# Side-chain changes in a minibinder against a Chryseobacterium DUF4019 protein

A binder at this site has to satisfy an exposed strand edge, where backbone groups seek hydrogen bonds, while fitting a neighboring surface that mixes greasy and charged side chains. The target is a DUF4019 domain-containing protein from Chryseobacterium, and the binder is a 63-residue miniprotein. All structures here are computed models, and all binding outcomes are predictions drawn from them.

Target sequence: MKIYITLSLLFLLLSCDFKTFRENNSQDIKEAEKVTESYYSLVEKGDKEELLKLFSKDFFESSDKNAVESVIDWQIQESKKPNYTYTLIDSQTLVEEGTDAKSEYVLTYSVQREFKTKDKITLIKENDDKIRIFKYEMTSEERK

Starting binder: QPLSDFEKFRRAVVRILSEILGEDVADRLNAGDIVYLRLSDDPDPDDPTGVTAVTADADELAQ

Structure prediction before any mutation:
Amino acid sequence: MKIYITLSLLFLLLSCDFKTFRENNSQDIKEAEKVTESYYSLVEKGDKEELLKLFSKDFFESSDKNAVESVIDWQIQESKKPNYTYTLIDSQTLVEEGTDAKSEYVLTYSVQREFKTKDKITLIKENDDKIRIFKYEMTSEERK
Amino acid sequence: QPLSDFEKFRRAVVRILSEILGEDVADRLNAGDIVYLRLSDDPDPDDPTGVTAVTADADELAQ
């Protein structure tokens, strides 16, 4: 009886699913920044074809590509105006290790166009180990 | 008087998206005190295009 209890307890320990994670790790933030810096660099160059490749693989199956492209075209037009700049103002990252690991990178920029917005970029790491944009949120920085 | 950043952004969203999301996008952008534009892999049920444009209270968007 005691040996079965001990083996059952050991079996339960072996069944535990351990996930490890890193939160706000500086190297993980740097990896996400490479993608968001590439985003704004490509906006400045007007290279829409390469810009669209920074989005998640299924992004355009679930979203209207024409609508996304219209927003991108507008961002490109605004980037040609004087005083265009983008500044990282916040970063939140969680990188999980293990089976079905999920990595999420949330980088927030203050972007000066003709007006200021807060641009919150949510990225994920996909199965090919590339970090891609999953969500892009723009809010007016000043209240009405 | 110069336009506020809120009004500049609201007008930009209306101009960019009215042809795609319909002429009622301007009506949706008439309340609240900030403009919110979202491009997402996970579409909002109210906007199946994966593109959401609304005005909202800043406290509701502080996540």
């Amino acid at each position: 009886m005691k040996i079965y209890i001990t083996l059952s307890l050991l079996f339960l320990l072996l069944s535990c699913d351990f996930k490890t994670f890193r939160e706000n790790n500086s190297q993980d933030i740097k990896e996400a920044e490479k993608v968001t810096e590439s985003y704004y660099s490509l906006v400045e160059k007007g290279d829409k074809e390469e810009l669209l490749k920074l989005f998640s693989k299924d992004f355009f199956e679930s979203s209207d590509k024409n609508a996304v492209e219209s927003v991108i075209d507008w961002q490109i037009q605004e980037s040609k105006k004087p005083n265009y700049t983008y500044t990282l103002i916040d970063s939140q990252t969680l990188v999980e290790e293990g089976t079905d690991a999920k990595s999420e990178y949330v980088l927030t920029y203050s972007v000066q166009r003709e007006f200021k917005t807060k641009d919150k970029i949510t990225l994920i790491k996909e199965n090919d180990d590339k970090i891609r944009i999953f969500k892009y949120e723009m809010t007016s920085e000043e209240r009405k | 008087q110069p336009l506020s950043d809120f009004e500049k952004f609201r007008r930009a969203v209306v101009r960019i998206l009215s042809e795609i999301l319909g002429e009622d996008v301007a009506d949706r952008l008439n309340a609240g005190d900030i403009v919110y534009l979202r491009l997402s892999d996970d579409p909002d049920p109210d906007d199946p295009t994966g593109v959401t444009a609304v005005t909202a209270d800043a406290d509701e968007l502080a996540q």

The binder's first strand pairs with the target strand running from F134 to S140, while its first helix lies against target V71, W74 and F115. Each mutant is made from, and compared with, the baseline: the best design so far.

## I34T

Once I34T is in the sequence, predicted affinity is much lower. Binder I34, in the loop before the first strand, packs against target R143. With the more polar threonine, no reliable complex emerges, so contacts cannot explain the loss.

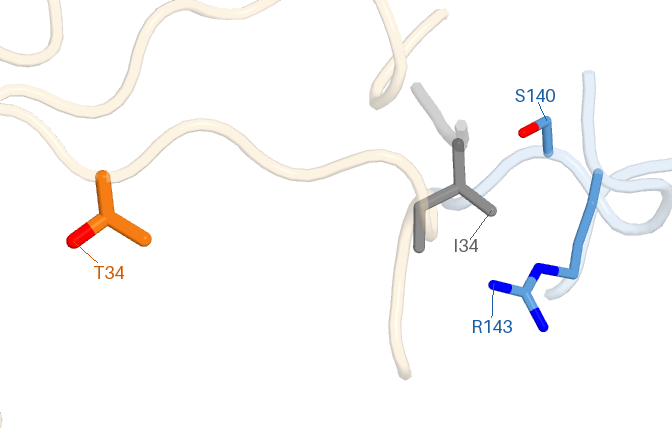
I34T overlaid on the earlier pose near target S140 and R143, with the old side chain gray, the new one orange and target residues blue. Here and below, any dashes link polar atoms that lie close in one sampled model; the text counts only contacts that most of the models share.

## D41E

If D41E is engineered into the binder, the target is expected to find it an essentially unchanged partner. Binder D41, on the first strand, hydrogen-bonds to target S56 and S62 and rests against target F59 and F134. Glutamate keeps most of this, but gives up the side-chain bond to S62 and approaches the like-charged target D58. The baseline stays.

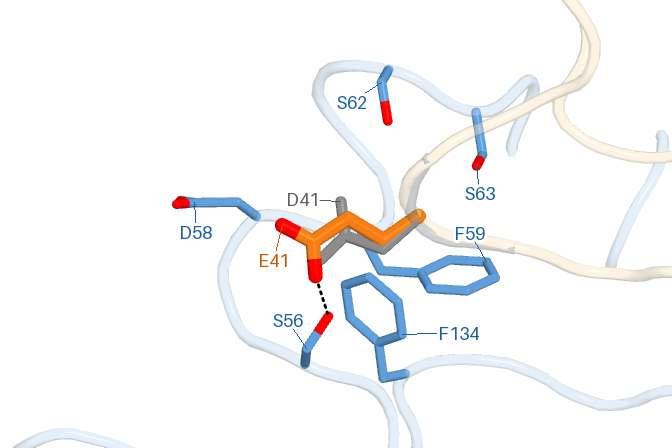
D41E with target S56, D58, F59, S62, S63 and F134.

## I34A+D41L

For I34A+D41L against the baseline, the predicted advantage goes to the mutant by a wide margin. Binder A34 still touches target R143. Binder L41 gives up the aspartate's hydrogen bonds and packs against target D58, F59 and F134, while binder L39 gains contact with target F55. Leucine plausibly suits these aromatic neighbors better than a charge does, although neither change is tested alone. Both enter the baseline.

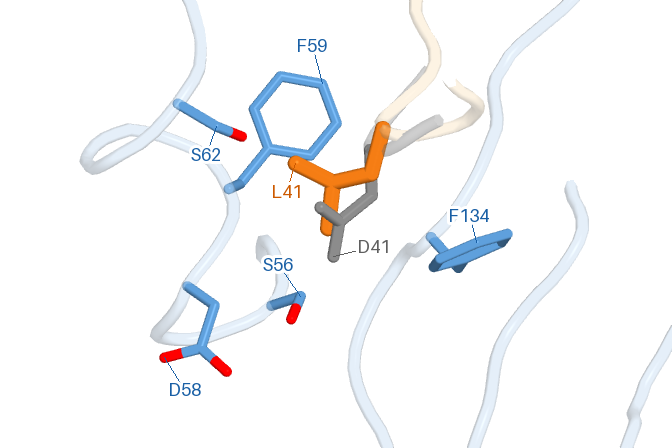
D41L with target S56, D58, F59, S62 and F134.

## S4G+R15N

If the binder takes on S4G+R15N, its modeled engagement is severely impaired. Binder position 4, just before the first helix, only grazes target E142 as either residue. Within the helix, binder R15 brushes target W74, whereas N15 has no lasting contact. Such marginal contacts explain little. Glycine and asparagine may destabilize the helix, but their effects cannot be separated.

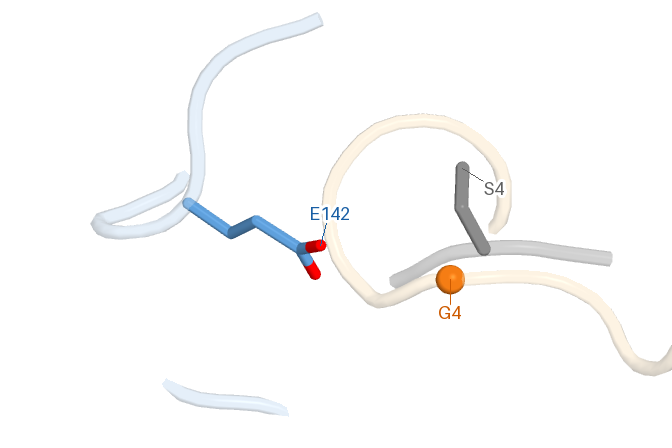
S4G with target E142.

## F6N

F6N is expected to weaken binding. Binder F6, early in the first helix, lies against target R143 and K144, and its backbone bonds to target E142. Asparagine merely skims target S140 and E142. The pose shifts, and binder D33 loses its backbone bond to target K144. The ring probably helps hold the target's tail by covering the hydrocarbon stems of its long side chains.

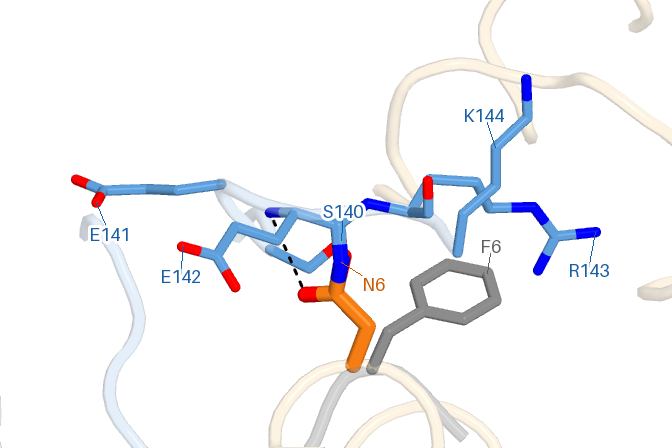
F6N with target S140, E141, E142, R143 and K144.

## Y36I

With Y36I in place, computed affinity is lower. Binder Y36, on the first strand, spans target E137 and T139, but isoleucine reaches only E137. Binder L37 and L39 also lose their packing against target M138 and Y136, respectively, which suggests that the broad ring helps seat the whole strand.

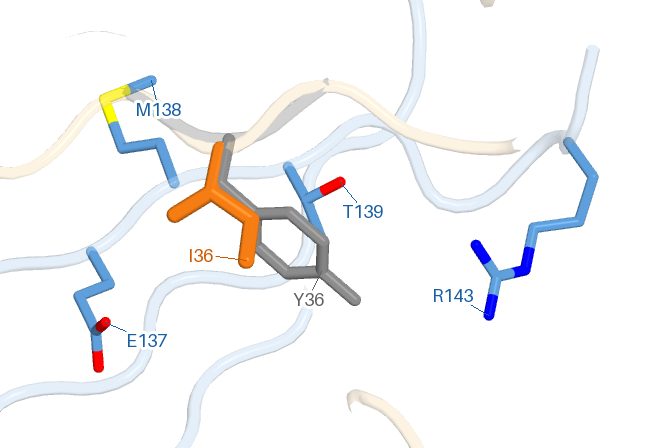
Y36I with target E137, M138, T139 and R143.

## F6Y

Given F6Y, the target is predicted to find the binder about as tight a partner as before. Tyrosine retains the packing against target R143 and K144, although the backbone bond to target E142 and the packing of binder L37 on target M138 disappear. A ring of similar size appears sufficient here. The baseline keeps F6.

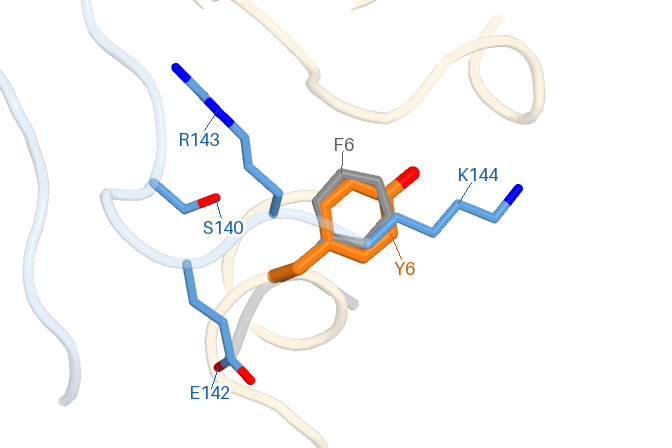
F6Y with target S140, E142, R143 and K144.

## R38Y+L39K

Between R38Y+L39K and the baseline, the prediction strongly favors the baseline. On the first strand, binder R38 forms a salt bridge with target E137, and binder L39 nestles against target F55, V71 and Y136. The mutant yields no trustworthy pose. Removing the ion pair and placing a charge in a hydrophobic patch could each be costly, and the double change does not distinguish them.

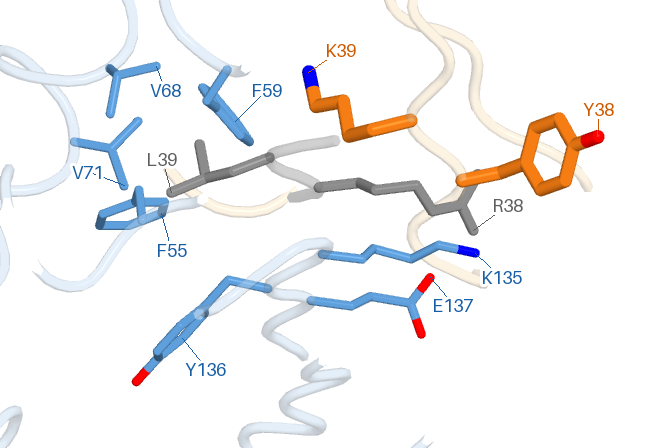
R38Y+L39K overlaid on the earlier pose, with target F55, F59, V68, V71, K135, Y136 and E137.

## F9L

When the binder carries F9L, its predicted engagement drops sharply. Binder F9 reaches from the first helix to target W74, F115, M138, T139 and S140. Leucine loses W74 and M138. Hydrophobicity alone is apparently not enough, and the ring's size and flat shape seem needed to bridge the target's helix and strands.

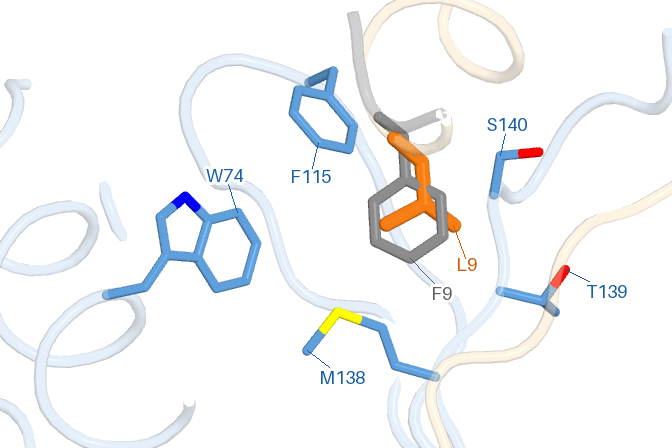
F9L with target W74, F115, M138, T139 and S140.

## L37E

L37E is expected to weaken binding greatly. Binder L37 packs against target V71 and M138 and pairs with the M138 backbone. Glutamate makes only glancing contact with target M138, T139 and S140, and the pose shifts. The likely cause is the cost of stripping water from a carboxylate in a nonpolar setting.

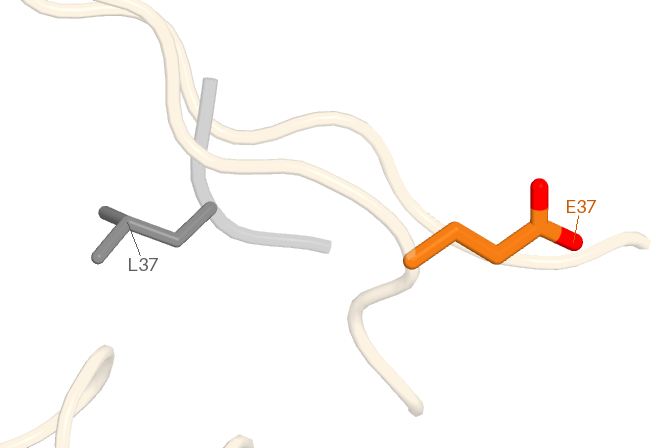
L37E with the old binder overlaid on the new pose, and no target residue close enough to draw.

## L39Y

Once L39Y is introduced, modeled affinity falls. Tyrosine keeps the contact with target V71 but loses leucine's packing on target F55 and Y136, along with the backbone pairing to Y136. Binder T49 also lets go of target D64. The larger, stiffer side chain probably fits poorly where leucine sits.

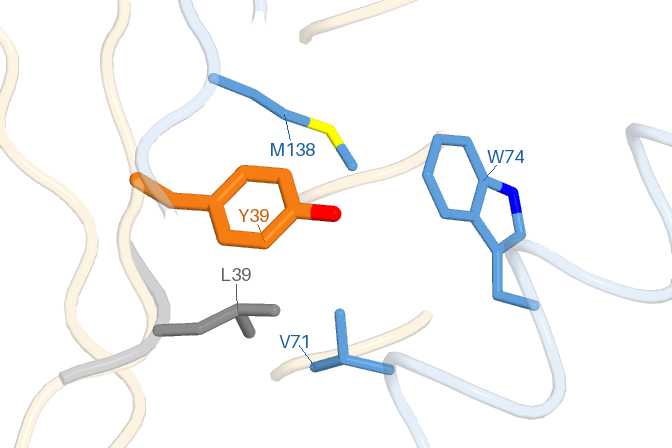
L39Y with the old binder overlaid on the new pose, showing target V71, W74 and M138.

## F6D

With F6D, the target is expected to find the binder a far looser partner. Aspartate hydrogen-bonds to target S140 but abandons target R143 and K144, and the pose shifts. It also puts a negative charge near target E142, which may explain why it fares worse than the neutral asparagine.

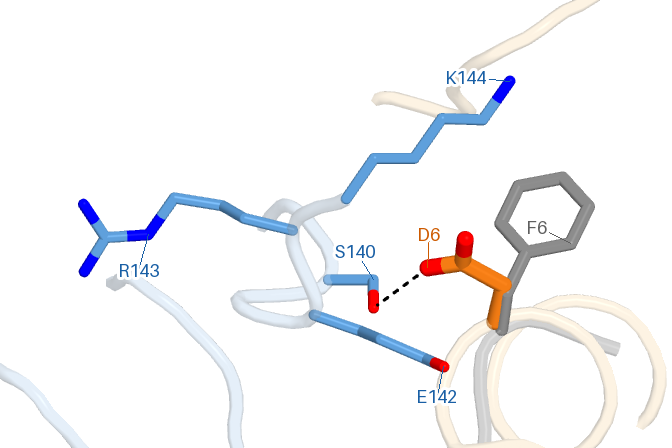
F6D with target S140, E142, R143 and K144.

## L37N

L37N against the baseline gives a large predicted advantage to the baseline. The pose shifts, and binder N37 pairs with the backbone of target S140, without leucine's packing on target V71 and M138. Since a neutral amide and an acid both fare badly, the loss of nonpolar surface is a likelier shared cause than charge.

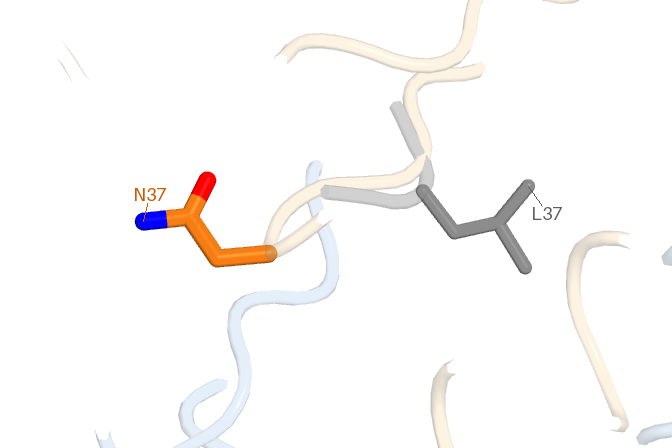
L37N with the old binder overlaid on the new pose, and no target residue near enough to show.

## F6W

If the binder adopts F6W, its engagement is predicted to be impaired. Tryptophan still lies against target R143 and K144, but the backbone bond to target E142 goes, as does the packing of binder T49 on target D64. Tyrosine loses the same bond without penalty, so the contacts give no clear explanation. The double ring may simply be too bulky.

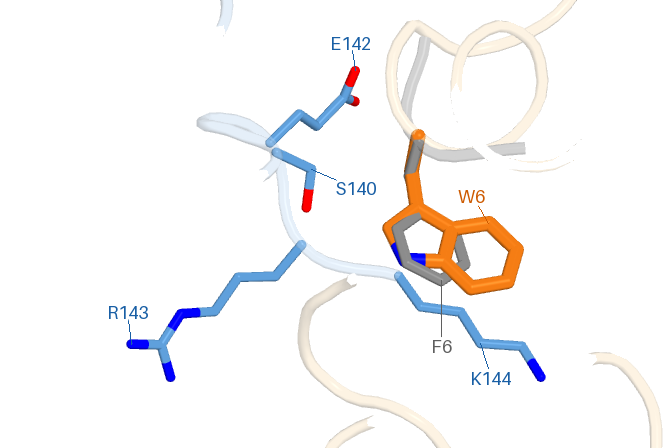
F6W with target S140, E142, R143 and K144.

## L41R

L41R is expected to reduce binding. Like leucine, arginine touches target F59 and F134. It also forms hydrogen bonds to target S56, S62 and the F134 backbone, plus a salt bridge with target E126. Elsewhere, binder I20 and V51 lose contact with target S70 and V71, respectively. The polar bonds apparently do not repay the cost of placing a charge beside the aromatic rings.

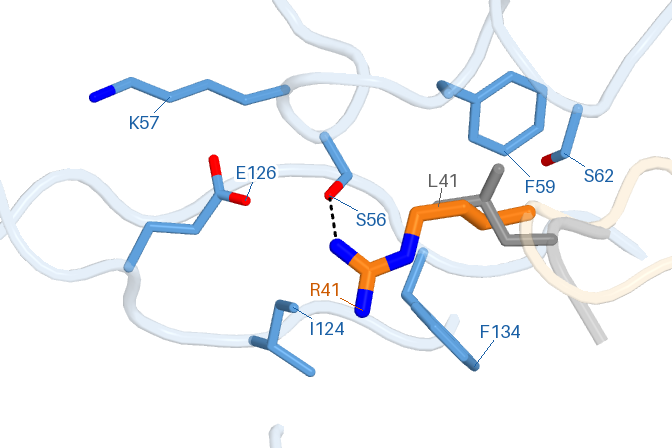
L41R with target S56, K57, F59, S62, I124, E126 and F134.

## V35T

Once V35T is in the sequence, predicted affinity is higher. At the start of the first strand, the backbone of binder V35 bonds to target T139, whereas T35 pairs with target E142 in a shifted pose. Binder L37 now pairs with target S140, L39 with M138 and L41 with Y136. Binder S4 gains a hydrogen bond to target E142, and binder D5 is no longer close to that like charge.

Threonine keeps valine's strand-friendly branching and may better suit this polar end of the site. Similar slips in pairing accompany F6N, F6D and L37N, so the shift alone does not explain the gain. V35T joins the baseline.

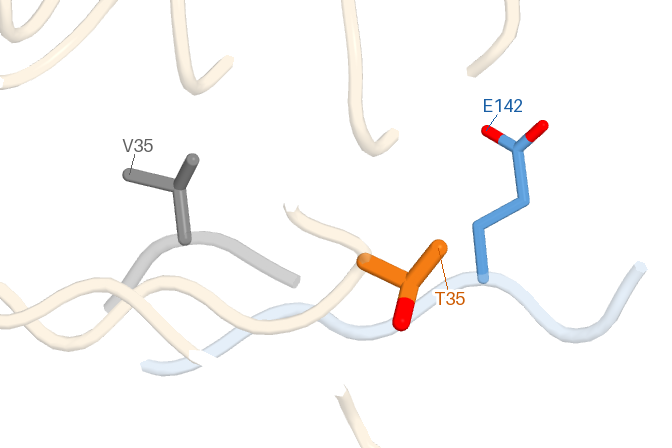
V35T with the old binder overlaid on the new pose, showing target E142.

## Y36R+L41F

If Y36R+L41F is built into the binder, the target is predicted to find it a looser partner. Binder R36 keeps tyrosine's contacts with target T139 and E141. Binder F41 retains leucine's contacts with target V71 and Y136 and adds F55, F59, V68 and I72. However, binder F9 loses target W74, and binder R38 loses its salt bridge with target E137. Extra local packing may come at the expense of fit elsewhere, though neither change can be blamed individually.

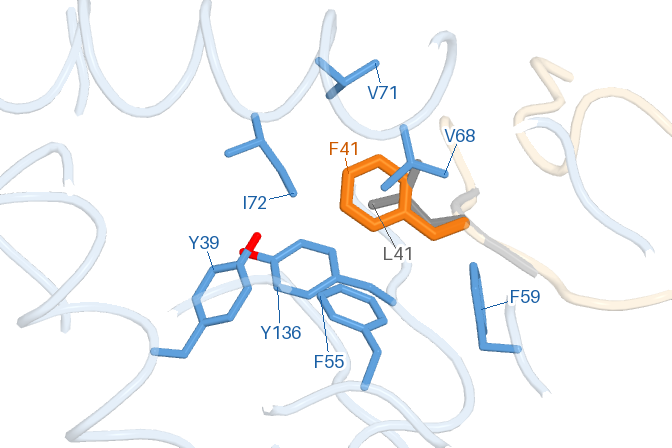
L41F with target Y39, F55, F59, V68, V71, I72 and Y136.

## What the predictions favor

The best design carries I34A+V35T+D41L. It has a confidently modeled interface and is predicted to bind much better than the starting binder.

Final binder: QPLSDFEKFRRAVVRILSEILGEDVADRLNAGDATYLRLSLDPDPDDPTGVTAVTADADELAQ

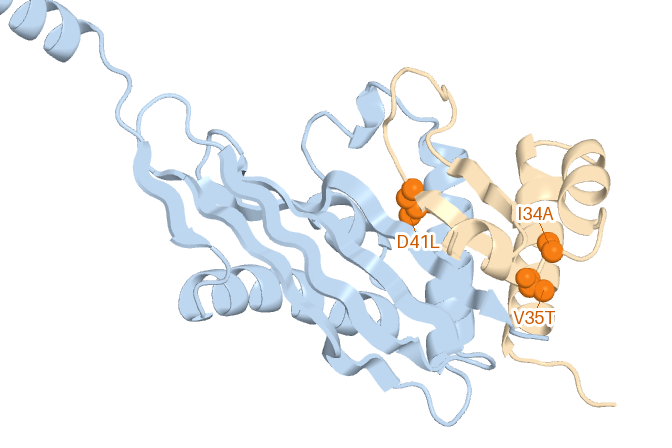
The final complex, with the target pale blue, the binder pale orange and the changed side chains as orange spheres.

The predictions favor a strand that pairs with the target's edge, here through binder T35, L37, L39 and L41, backed by nonpolar side chains of the right size. Binder position 9 does best with phenylalanine, which spans target W74, F115 and M138, and position 6 with phenylalanine or tyrosine. Leucine is preferred at binder positions 37, 39 and 41. The best design also has alanine at 34, tyrosine at 36 and an arginine at 38 that pairs with target E137. Most of these preferences come from the pose before V35T and are not retested after it.

The models argue against small polar residues at binder position 6, polar residues at 37, charges at 41 and threonine at 34. They also disfavor shrinking F9 or Y36, and enlarging F6 to tryptophan or L39 to tyrosine. Added hydrogen bonds or contacts are no guarantee of better predicted binding, especially when packing elsewhere is lost.